# A nanobody against a cupin barrel protein

The nanobody covers a patch of loops and neighbouring strands on its target, a Cupin 2 conserved barrel domain protein. This surface mixes exposed hydrophobic side chains with acidic and basic ones. All structures and outcomes here come from computation, and none is a laboratory measurement.

Target sequence: MEREEFTQILAREGFKEVVTVTREPDGFLDAHTHPFEAKALILRGELQIKTGSAEQTYQAGQVFHLFADEPHSETYGPEGVAYLVGRK

Starting nanobody: QVQLQESGGGLVQAGGSLRLSCAASGRTSSLYLMGWFRQAPGKEREFVATIRLSSGTPYYTDSVKGRFTISRDNAKNTVYLQMNSLKPDDTAVYYCAASIDRYIDPSSRYNYHYWGQGTQVTVSS

The two are predicted to dock like this:
């Protein structure tokens, strides 16, 4: 998915807080929840998200979606990750 | 994983005081900011106060400046919110929040990665 198309989706779905996040190579964010929904387009690098018993790896052009209060952890690839994220 | 536990909420008369505590446990060395947000019925969760754990630099929303004081005890991984001159408009559930990001807008709820369960503060007129 291209950035312009993704940005239009975020606007249509009411995501108002949109920022770019960059994470360091081989980094990790342990299991947590947050009271906001997040939808993000991977711009470069790699991100693995674990939710309950499921895990998924995302690369450039792929989109991830986390609902409010959804437990998850994050692992970043050998070149880190950058993604454009909407939150609401 | 990091866990946050609030305490100190309750019912108080207008003009009174309460002191909230938030204890962090688990992998707390990754935390740069800790503080408080609040949510009244029918409203979005809003920024109250946060403190930079390394320097002790506090940040406050305008409506609480001069009445609320945030402080830290790094040895106990705990932050405190002293709330003085309480008003009915301060009635809300108060949530402890913590961020792993060093250089972020401390007032945006979207920059916080760990959240407590909340403690009720009720200020009666």
């Amino acid at each position: 998915m291209e950035r312009e198309e993704f940005t239009q989706i975020l606007a249509r779905e009411g995501f108002k807080e949109v920022v770019t996040v960059t994470r360091e190579p081989d980094g990790f964010l342990d299991a947590h929840t947050h009271p906001f929904e997040a939808k993000a387009l991977i711009l470069r690098g790699e991100l693995q998200i674990k939710t309950g018993s499921a895990e998924q790896t995302y690369q450039a052009g792929q989109v991830f979606h986390l609902f409010a209060d959804e437990p998850h952890s994050e692992t970043y690839g050998p070149e880190g990750v950058a993604y454009l994220v909407g939150r609401k | 994983q990091v866990q946050l536990q609030e305490s100190g909420g309750g019912l108080v008369q207008a003009g009174g005081s309460l002191r909230l505590s938030c204890a962090a446990s688990g992998r707390t060395s990754s935390l740069y900011l800790m503080g408080w947000f609040r949510q009244a019925p029918g409203k979005e969760r809003e920024f109250v106060a946060t403190i930079r754990l390394s320097s002790g630099t506090p940040y406050y929303t305008d409506s609480v400046k001069g009445r609320f004081t945030i402080s830290r005890d790094n040895a106990k991984n705990t932050v405190y919110l002293q709330m003085n001159s309480l008003k009915p408009d301060d009635t809300a559930v108060y949530y402890c929040a913590a961020s792993i990001d060093r250089y972020i807008d401390p007032s945006s709820r979207y920059n916080y990665h760990y959240w407590g369960q909340g403690t009720q503060v009720t200020v009666s007129s």

Numbering is sequential along each chain, without an antibody numbering scheme. The nanobody's third binding loop, CDR3, supplies most of the starting interface, while framework Q1, R45 and W115 rest on the target's D30–F36 stretch. Every substitution is in the binder. Each candidate is made from the running best and compared with it, and its substitutions carry forward only if it ranks higher.

## CDR3 around target R23 and L29

The first candidate, D101Y with Y114L, ranks lower. Binder D101 forms a salt bridge with target R23, while binder Y114 lies against target L29 and H32 and hydrogen-bonds to D30. The substitutions remove both the charge and the ring, and no reliable binding pose emerges.

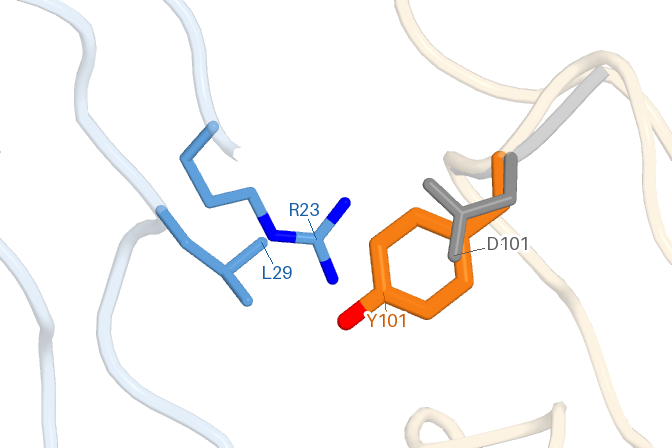
D101Y, overlaid on the earlier pose near target R23 and L29, with the old side chain gray, the new one orange and target residues blue. These views use one predicted model apiece and draw its polar contacts as dashes; the text follows the consensus of the predictions, so the two can differ.

Pairing D101Y with Y112G also ranks lower. Binder Y112 only grazes target H34 and F36, but glycine may loosen the loop. Placement is again uncertain, and the lost salt bridge is a plausible shared cause.

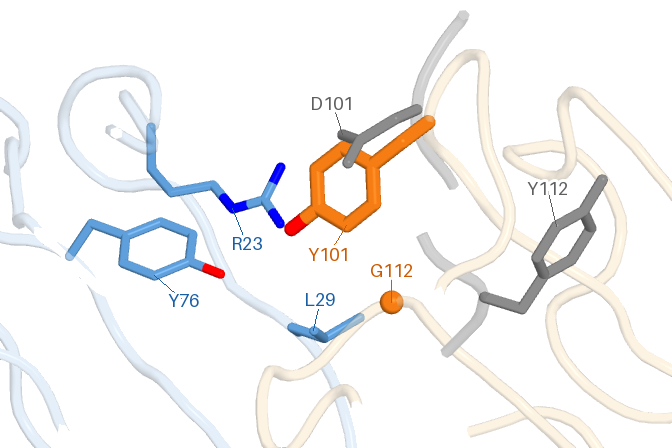
D101Y and Y112G, overlaid on the earlier pose near target R23, L29 and Y76.

I100T with N111T is predicted to be damaging. Binder I100 packs against target L29, and N111 brushes target R87. The candidate has no dependable pose, possibly because threonine gives that leucine a smaller, more polar partner.

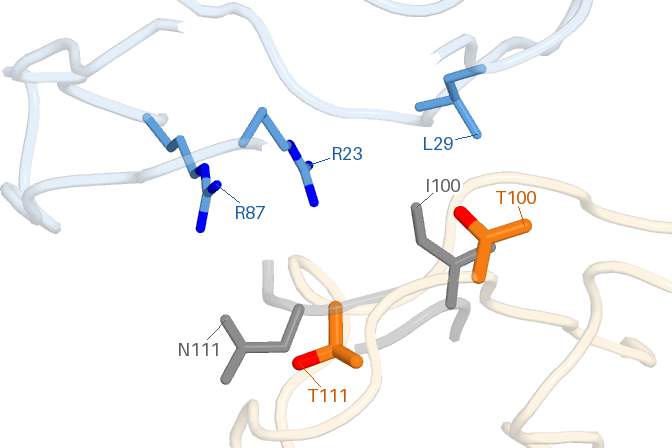
I100T and N111T with target R23, L29 and R87.

The combination of R109W and Y114R ranks lower. A bulky ring replaces a side chain that barely reaches target F36, and a charged chain replaces the ring on target L29 and H32. Either could account for the unresolved binding position.

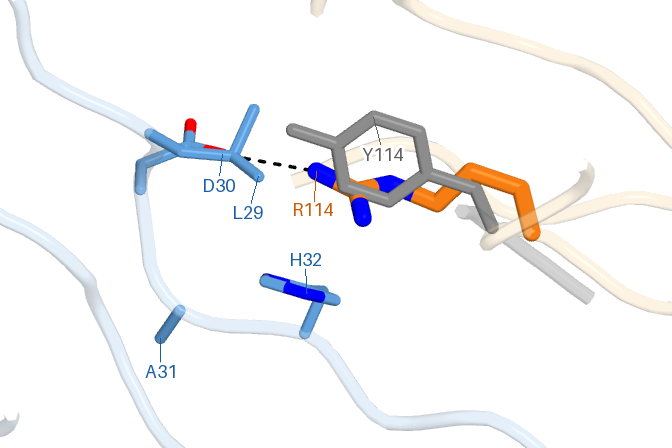
Y114R beside target L29, D30, A31 and H32.

S30H with H113N ranks higher and becomes the running best. Binder position 30, in CDR1, has no steady target contact before or after. N113 keeps the packing of H113 against target L29 but gives up its hydrogen bond to target R23. That bond appears dispensable, though the contacts do not explain the gain.

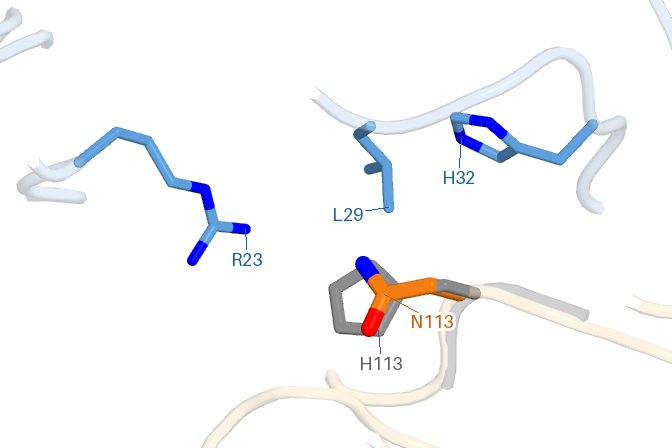
H113N with target R23, L29 and H32.

R27F with Y114W ranks far lower. In CDR1, binder R27 lies against target F28 and hydrogen-bonds to its backbone, a bond phenylalanine's side chain cannot make. Tryptophan may also crowd the space beside target L29 and H32. No convincing pose remains.

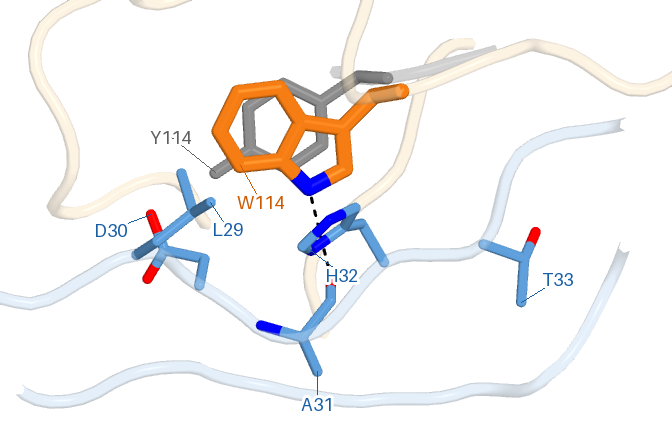
Y114W beside target residues L29 through T33.

I100L with S108R is predicted to be severely damaging. Leucine keeps the hydrophobic character facing target L29 but moves the branch point, while arginine adds bulk and charge where binder S108 has at most a glancing contact with target E17. With the pose undetermined, the two effects cannot be separated.

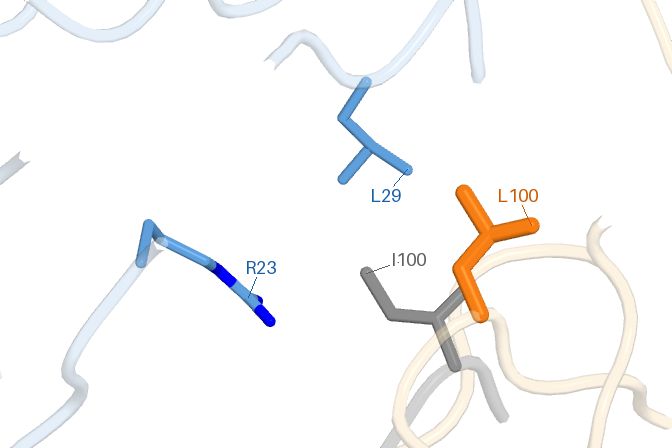
I100L near target R23 and L29.

## CDR3 from target F36 and R87 to H32

R109L with Y110F is predicted to be advantageous, and both enter the running best. Binder L109 packs against target F36, which the arginine scarcely reached. F110 retains the tyrosine's packing on target E17, F36, R87 and K88, along with its backbone hydrogen bond to R87. A more hydrophobic cover for F36 is a reasonable explanation, although neither substitution is isolated.

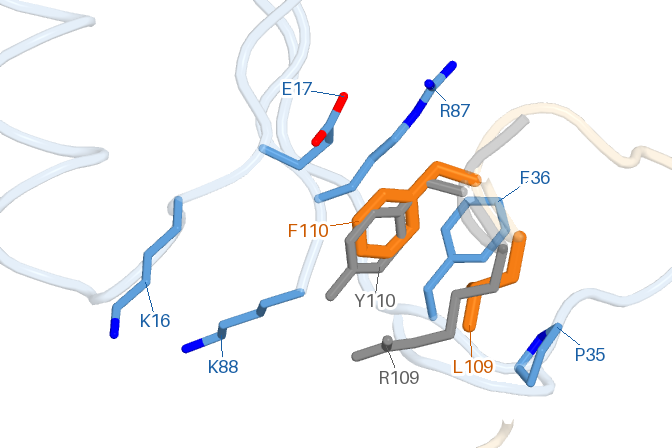
Y110F and R109L with target E17, P35, F36, R87 and K88.

The candidate carrying S108T and N111K ranks much lower. Binder S108 has no steady target contact here, and N111 only skims target R87. Lysine could repel that arginine, or either change could distort the loop, but the model offers no trustworthy pose to inspect.

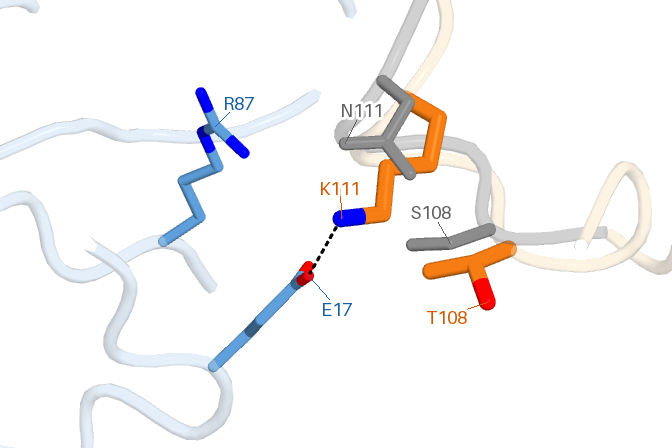
N111K and S108T near target E17 and R87.

P58A with Y114F is predicted to be tolerated, ranking about level, so neither is kept. Binder position 58, in CDR2, makes no steady target contact in either form. In the running best, Y114 packs on target L29 and H32 but no longer shows its hydrogen bond to D30. F114 keeps that packing and extends it to D30, suggesting that the hydroxyl is expendable.

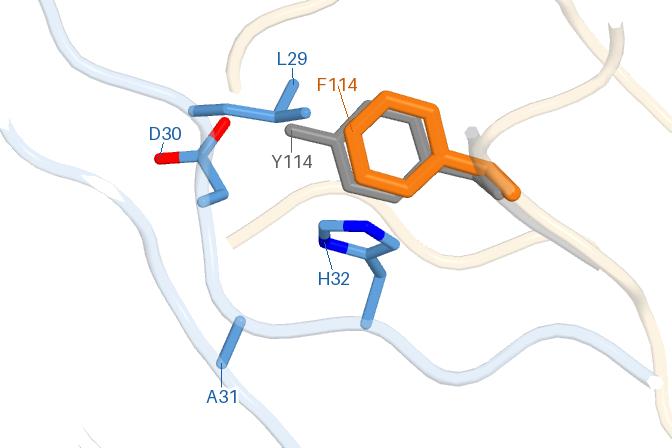
Y114F against target L29, D30, A31 and H32.

L109V with F110E ranks far lower. Valine shortens the reach toward target F36, and glutamate replaces the ring lying among target E17, F36, R87 and K88. The pose becomes unreliable, so the nearby positive charges do not appear to compensate for the lost hydrophobic surface.

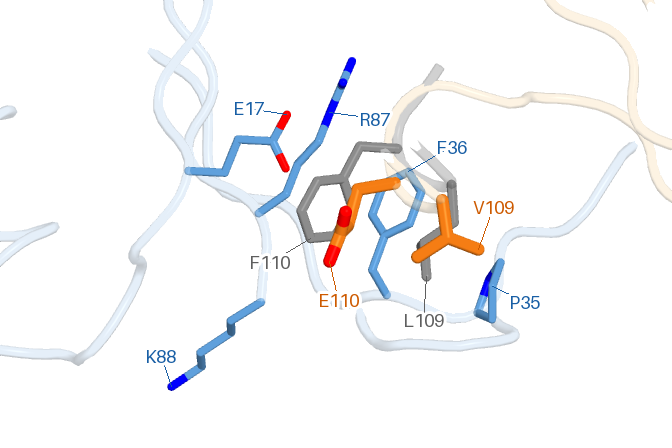
F110E and L109V with target E17, P35, F36, R87 and K88.

Together, I100F and F110L are predicted to be highly damaging. Binder I100, now touching target R23 as well as L29, becomes bulkier, while position 110 loses its flat ring by target F36 and R87. Both stay hydrophobic, yet the complex is poorly defined, which suggests that shape matters.

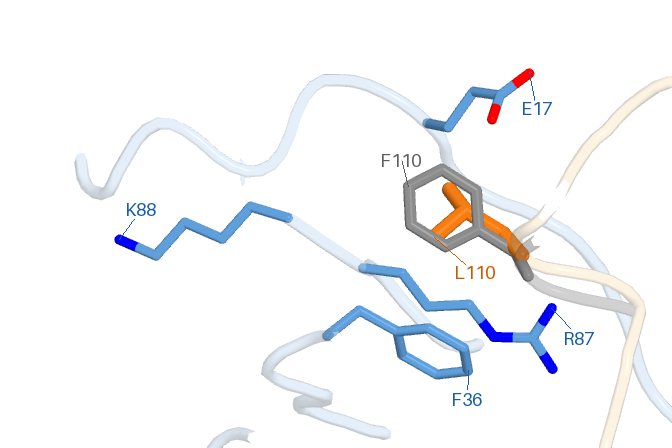
F110L among target E17, F36, R87 and K88.

F110W with Y114N also ranks much lower, without a credible pose. Tryptophan may be too large for the site by target F36 and R87, while asparagine offers little to cover target L29 and H32.

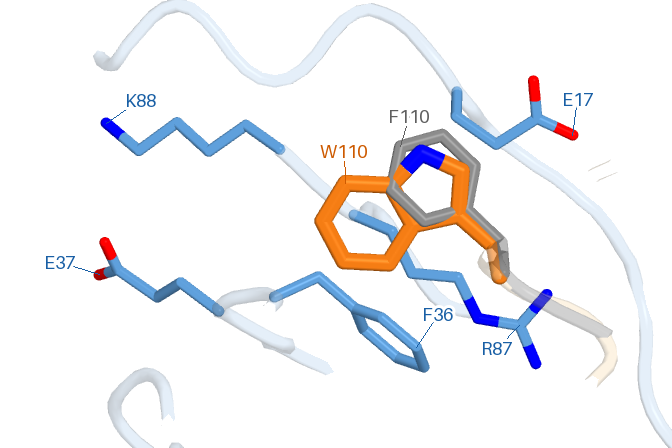
F110W, overlaid on the earlier pose with target E17, F36, E37, R87 and K88.

## CDR1 and the flanks of CDR3

R27Y with I100H is predicted to be strongly damaging. Tyrosine replaces the arginine bonded to the backbone of target F28, and a polar ring replaces the isoleucine against target R23 and L29. Either could disturb the fit, and the nanobody finds no clear placement.

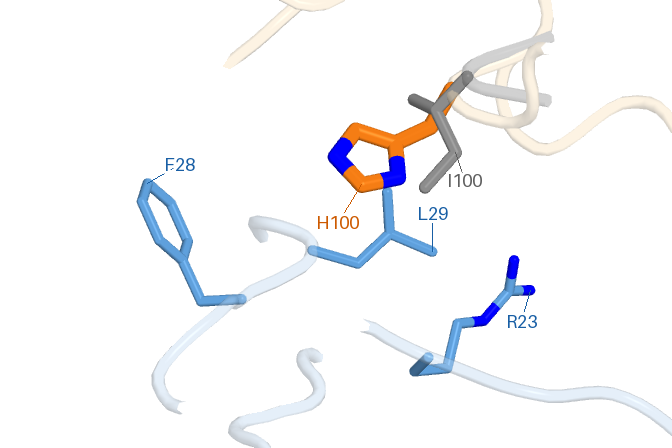
I100H near target R23, F28 and L29.

S99N with R102A ranks lower. Neither binder position contacts the target steadily before or after, and binder Q1 even gains a backbone hydrogen bond to target D30. The contacts leave the decline unexplained, though these residues might support the shape of CDR3.

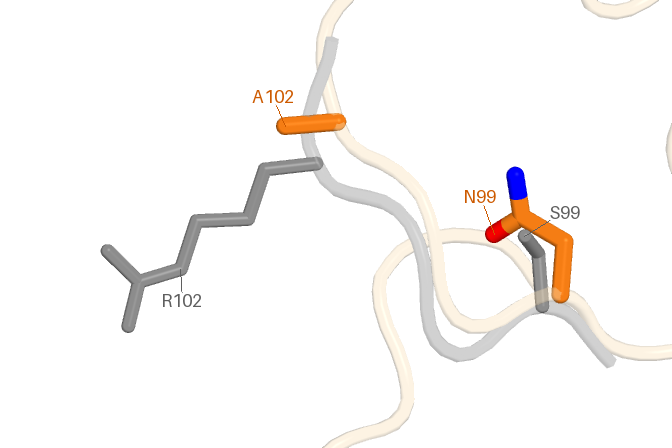
S99N and R102A, with no target residue close enough to draw.

R27N with D101E ranks lower as well. Binder E101 preserves the salt bridge to target R23, but N27 loses the arginine's packing and hydrogen bond at target F28. The shorter reach at position 27 is the more visible explanation, although a cost from the longer acid remains possible.

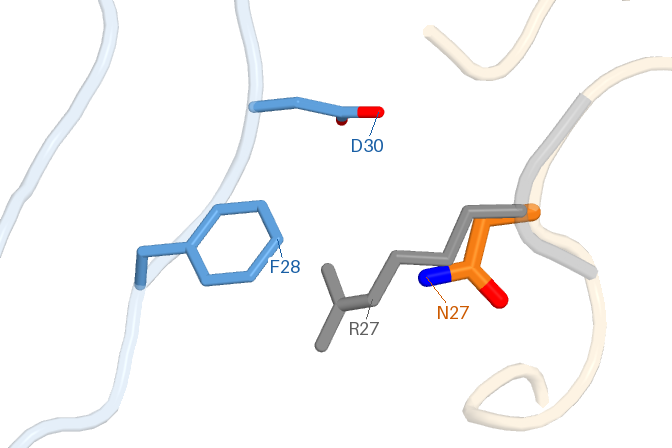
R27N near target F28 and D30.

L31F with Y114F ranks far higher, and both join the running best. Binder F114 again adds target D30 to its packing on L29 and H32. Binder R27 gains packing on D30 too, while binder N113 loses its contact with target L29. Position 31 in the binder has no steady target contact in either form. Since Y114F ranked level alongside P58A, F31 may help indirectly, perhaps by settling CDR1, but it is never tested alone.

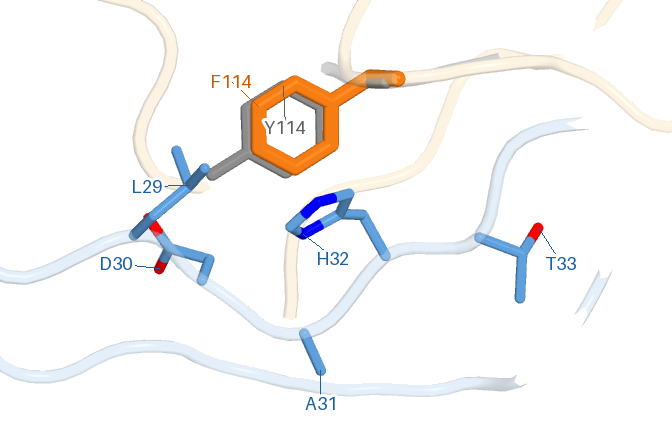
Y114F alongside target residues L29 through T33.

## The aromatic contacts of CDR3

F110Q with N111Q is predicted to be very damaging. A flexible amide replaces the ring against target E17, F36, R87 and K88, and the neighbouring amide that grazes R87 grows longer. The pose is in doubt, as with the other departures from F110.

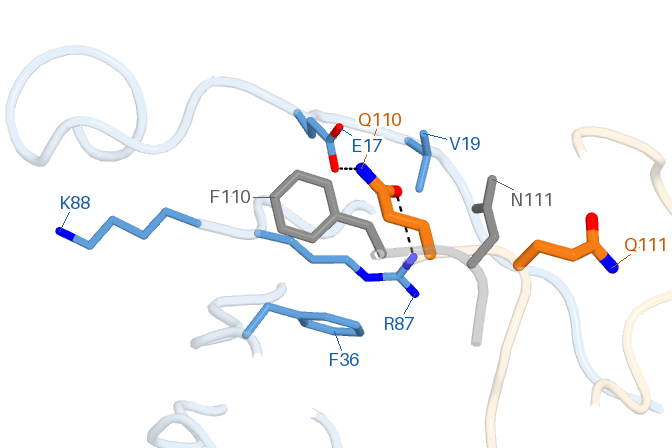
F110Q and N111Q with target E17, V19, F36, R87 and K88.

D101Q with F114R ranks far lower. Glutamine cannot supply the charge that pairs with target R23, and arginine removes the ring from target L29, D30 and H32. Despite a possible attraction between arginine and D30, no dependable pose results.

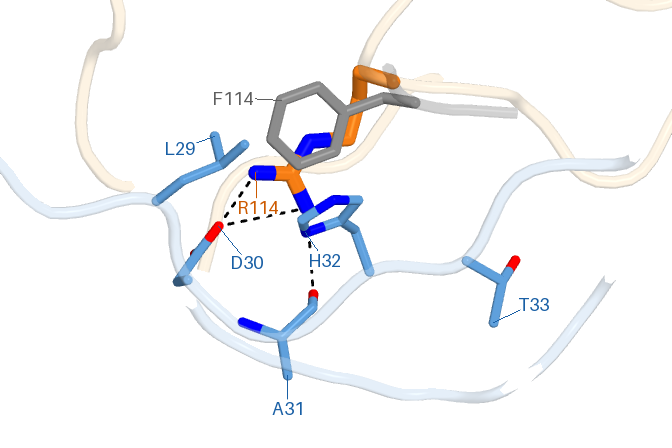
F114R beside target residues L29 through T33.

## What this target wants from a binder

The best design overall carries S30H, L31F, R109L, Y110F, H113N and Y114F. It ranks far higher than the start, and its interface is predicted with confidence.

Final nanobody: QVQLQESGGGLVQAGGSLRLSCAASGRTSHFYLMGWFRQAPGKEREFVATIRLSSGTPYYTDSVKGRFTISRDNAKNTVYLQMNSLKPDDTAVYYCAASIDRYIDPSSLFNYNFWGQGTQVTVSS

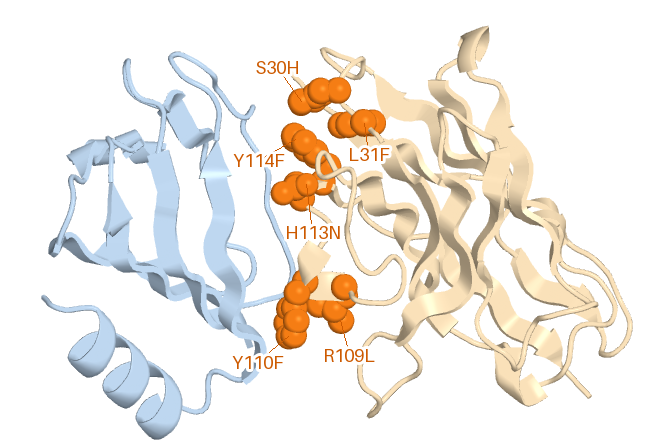
The final complex, with the target pale blue, the binder pale orange and side chains that differ from the start as orange spheres.

The predictions favor six-membered aromatic rings at binder positions 110 and 114, neither of which needs a hydroxyl. F110 lies against target E17, F36, R87 and K88, with L109 adding hydrophobic cover on F36, while F114 meets target L29, D30 and H32.

They also favor isoleucine at binder position 100 against target R23 and L29, an acid at 101 to pair with R23, and arginine at 27. In the final model, that arginine bonds to the backbone of target F28 and forms a salt bridge with target D30. Framework V2 touches target D30, R45 rests on target P35, and W115 on target H34 and P35. Binder H30, F31 and N113 belong to favored pairs, though no direct contact explains their value.

The predictions disfavor removing the charge at binder position 101, replacing R27 or I100, and putting tryptophan, leucine or polar nonaromatic residues at 110 or 114. Candidates altering the binder's lightly engaged S108 or N111 also rank lower. Because substitutions come in pairs, these preferences are inferences, firmest where the same pattern recurs with different partners.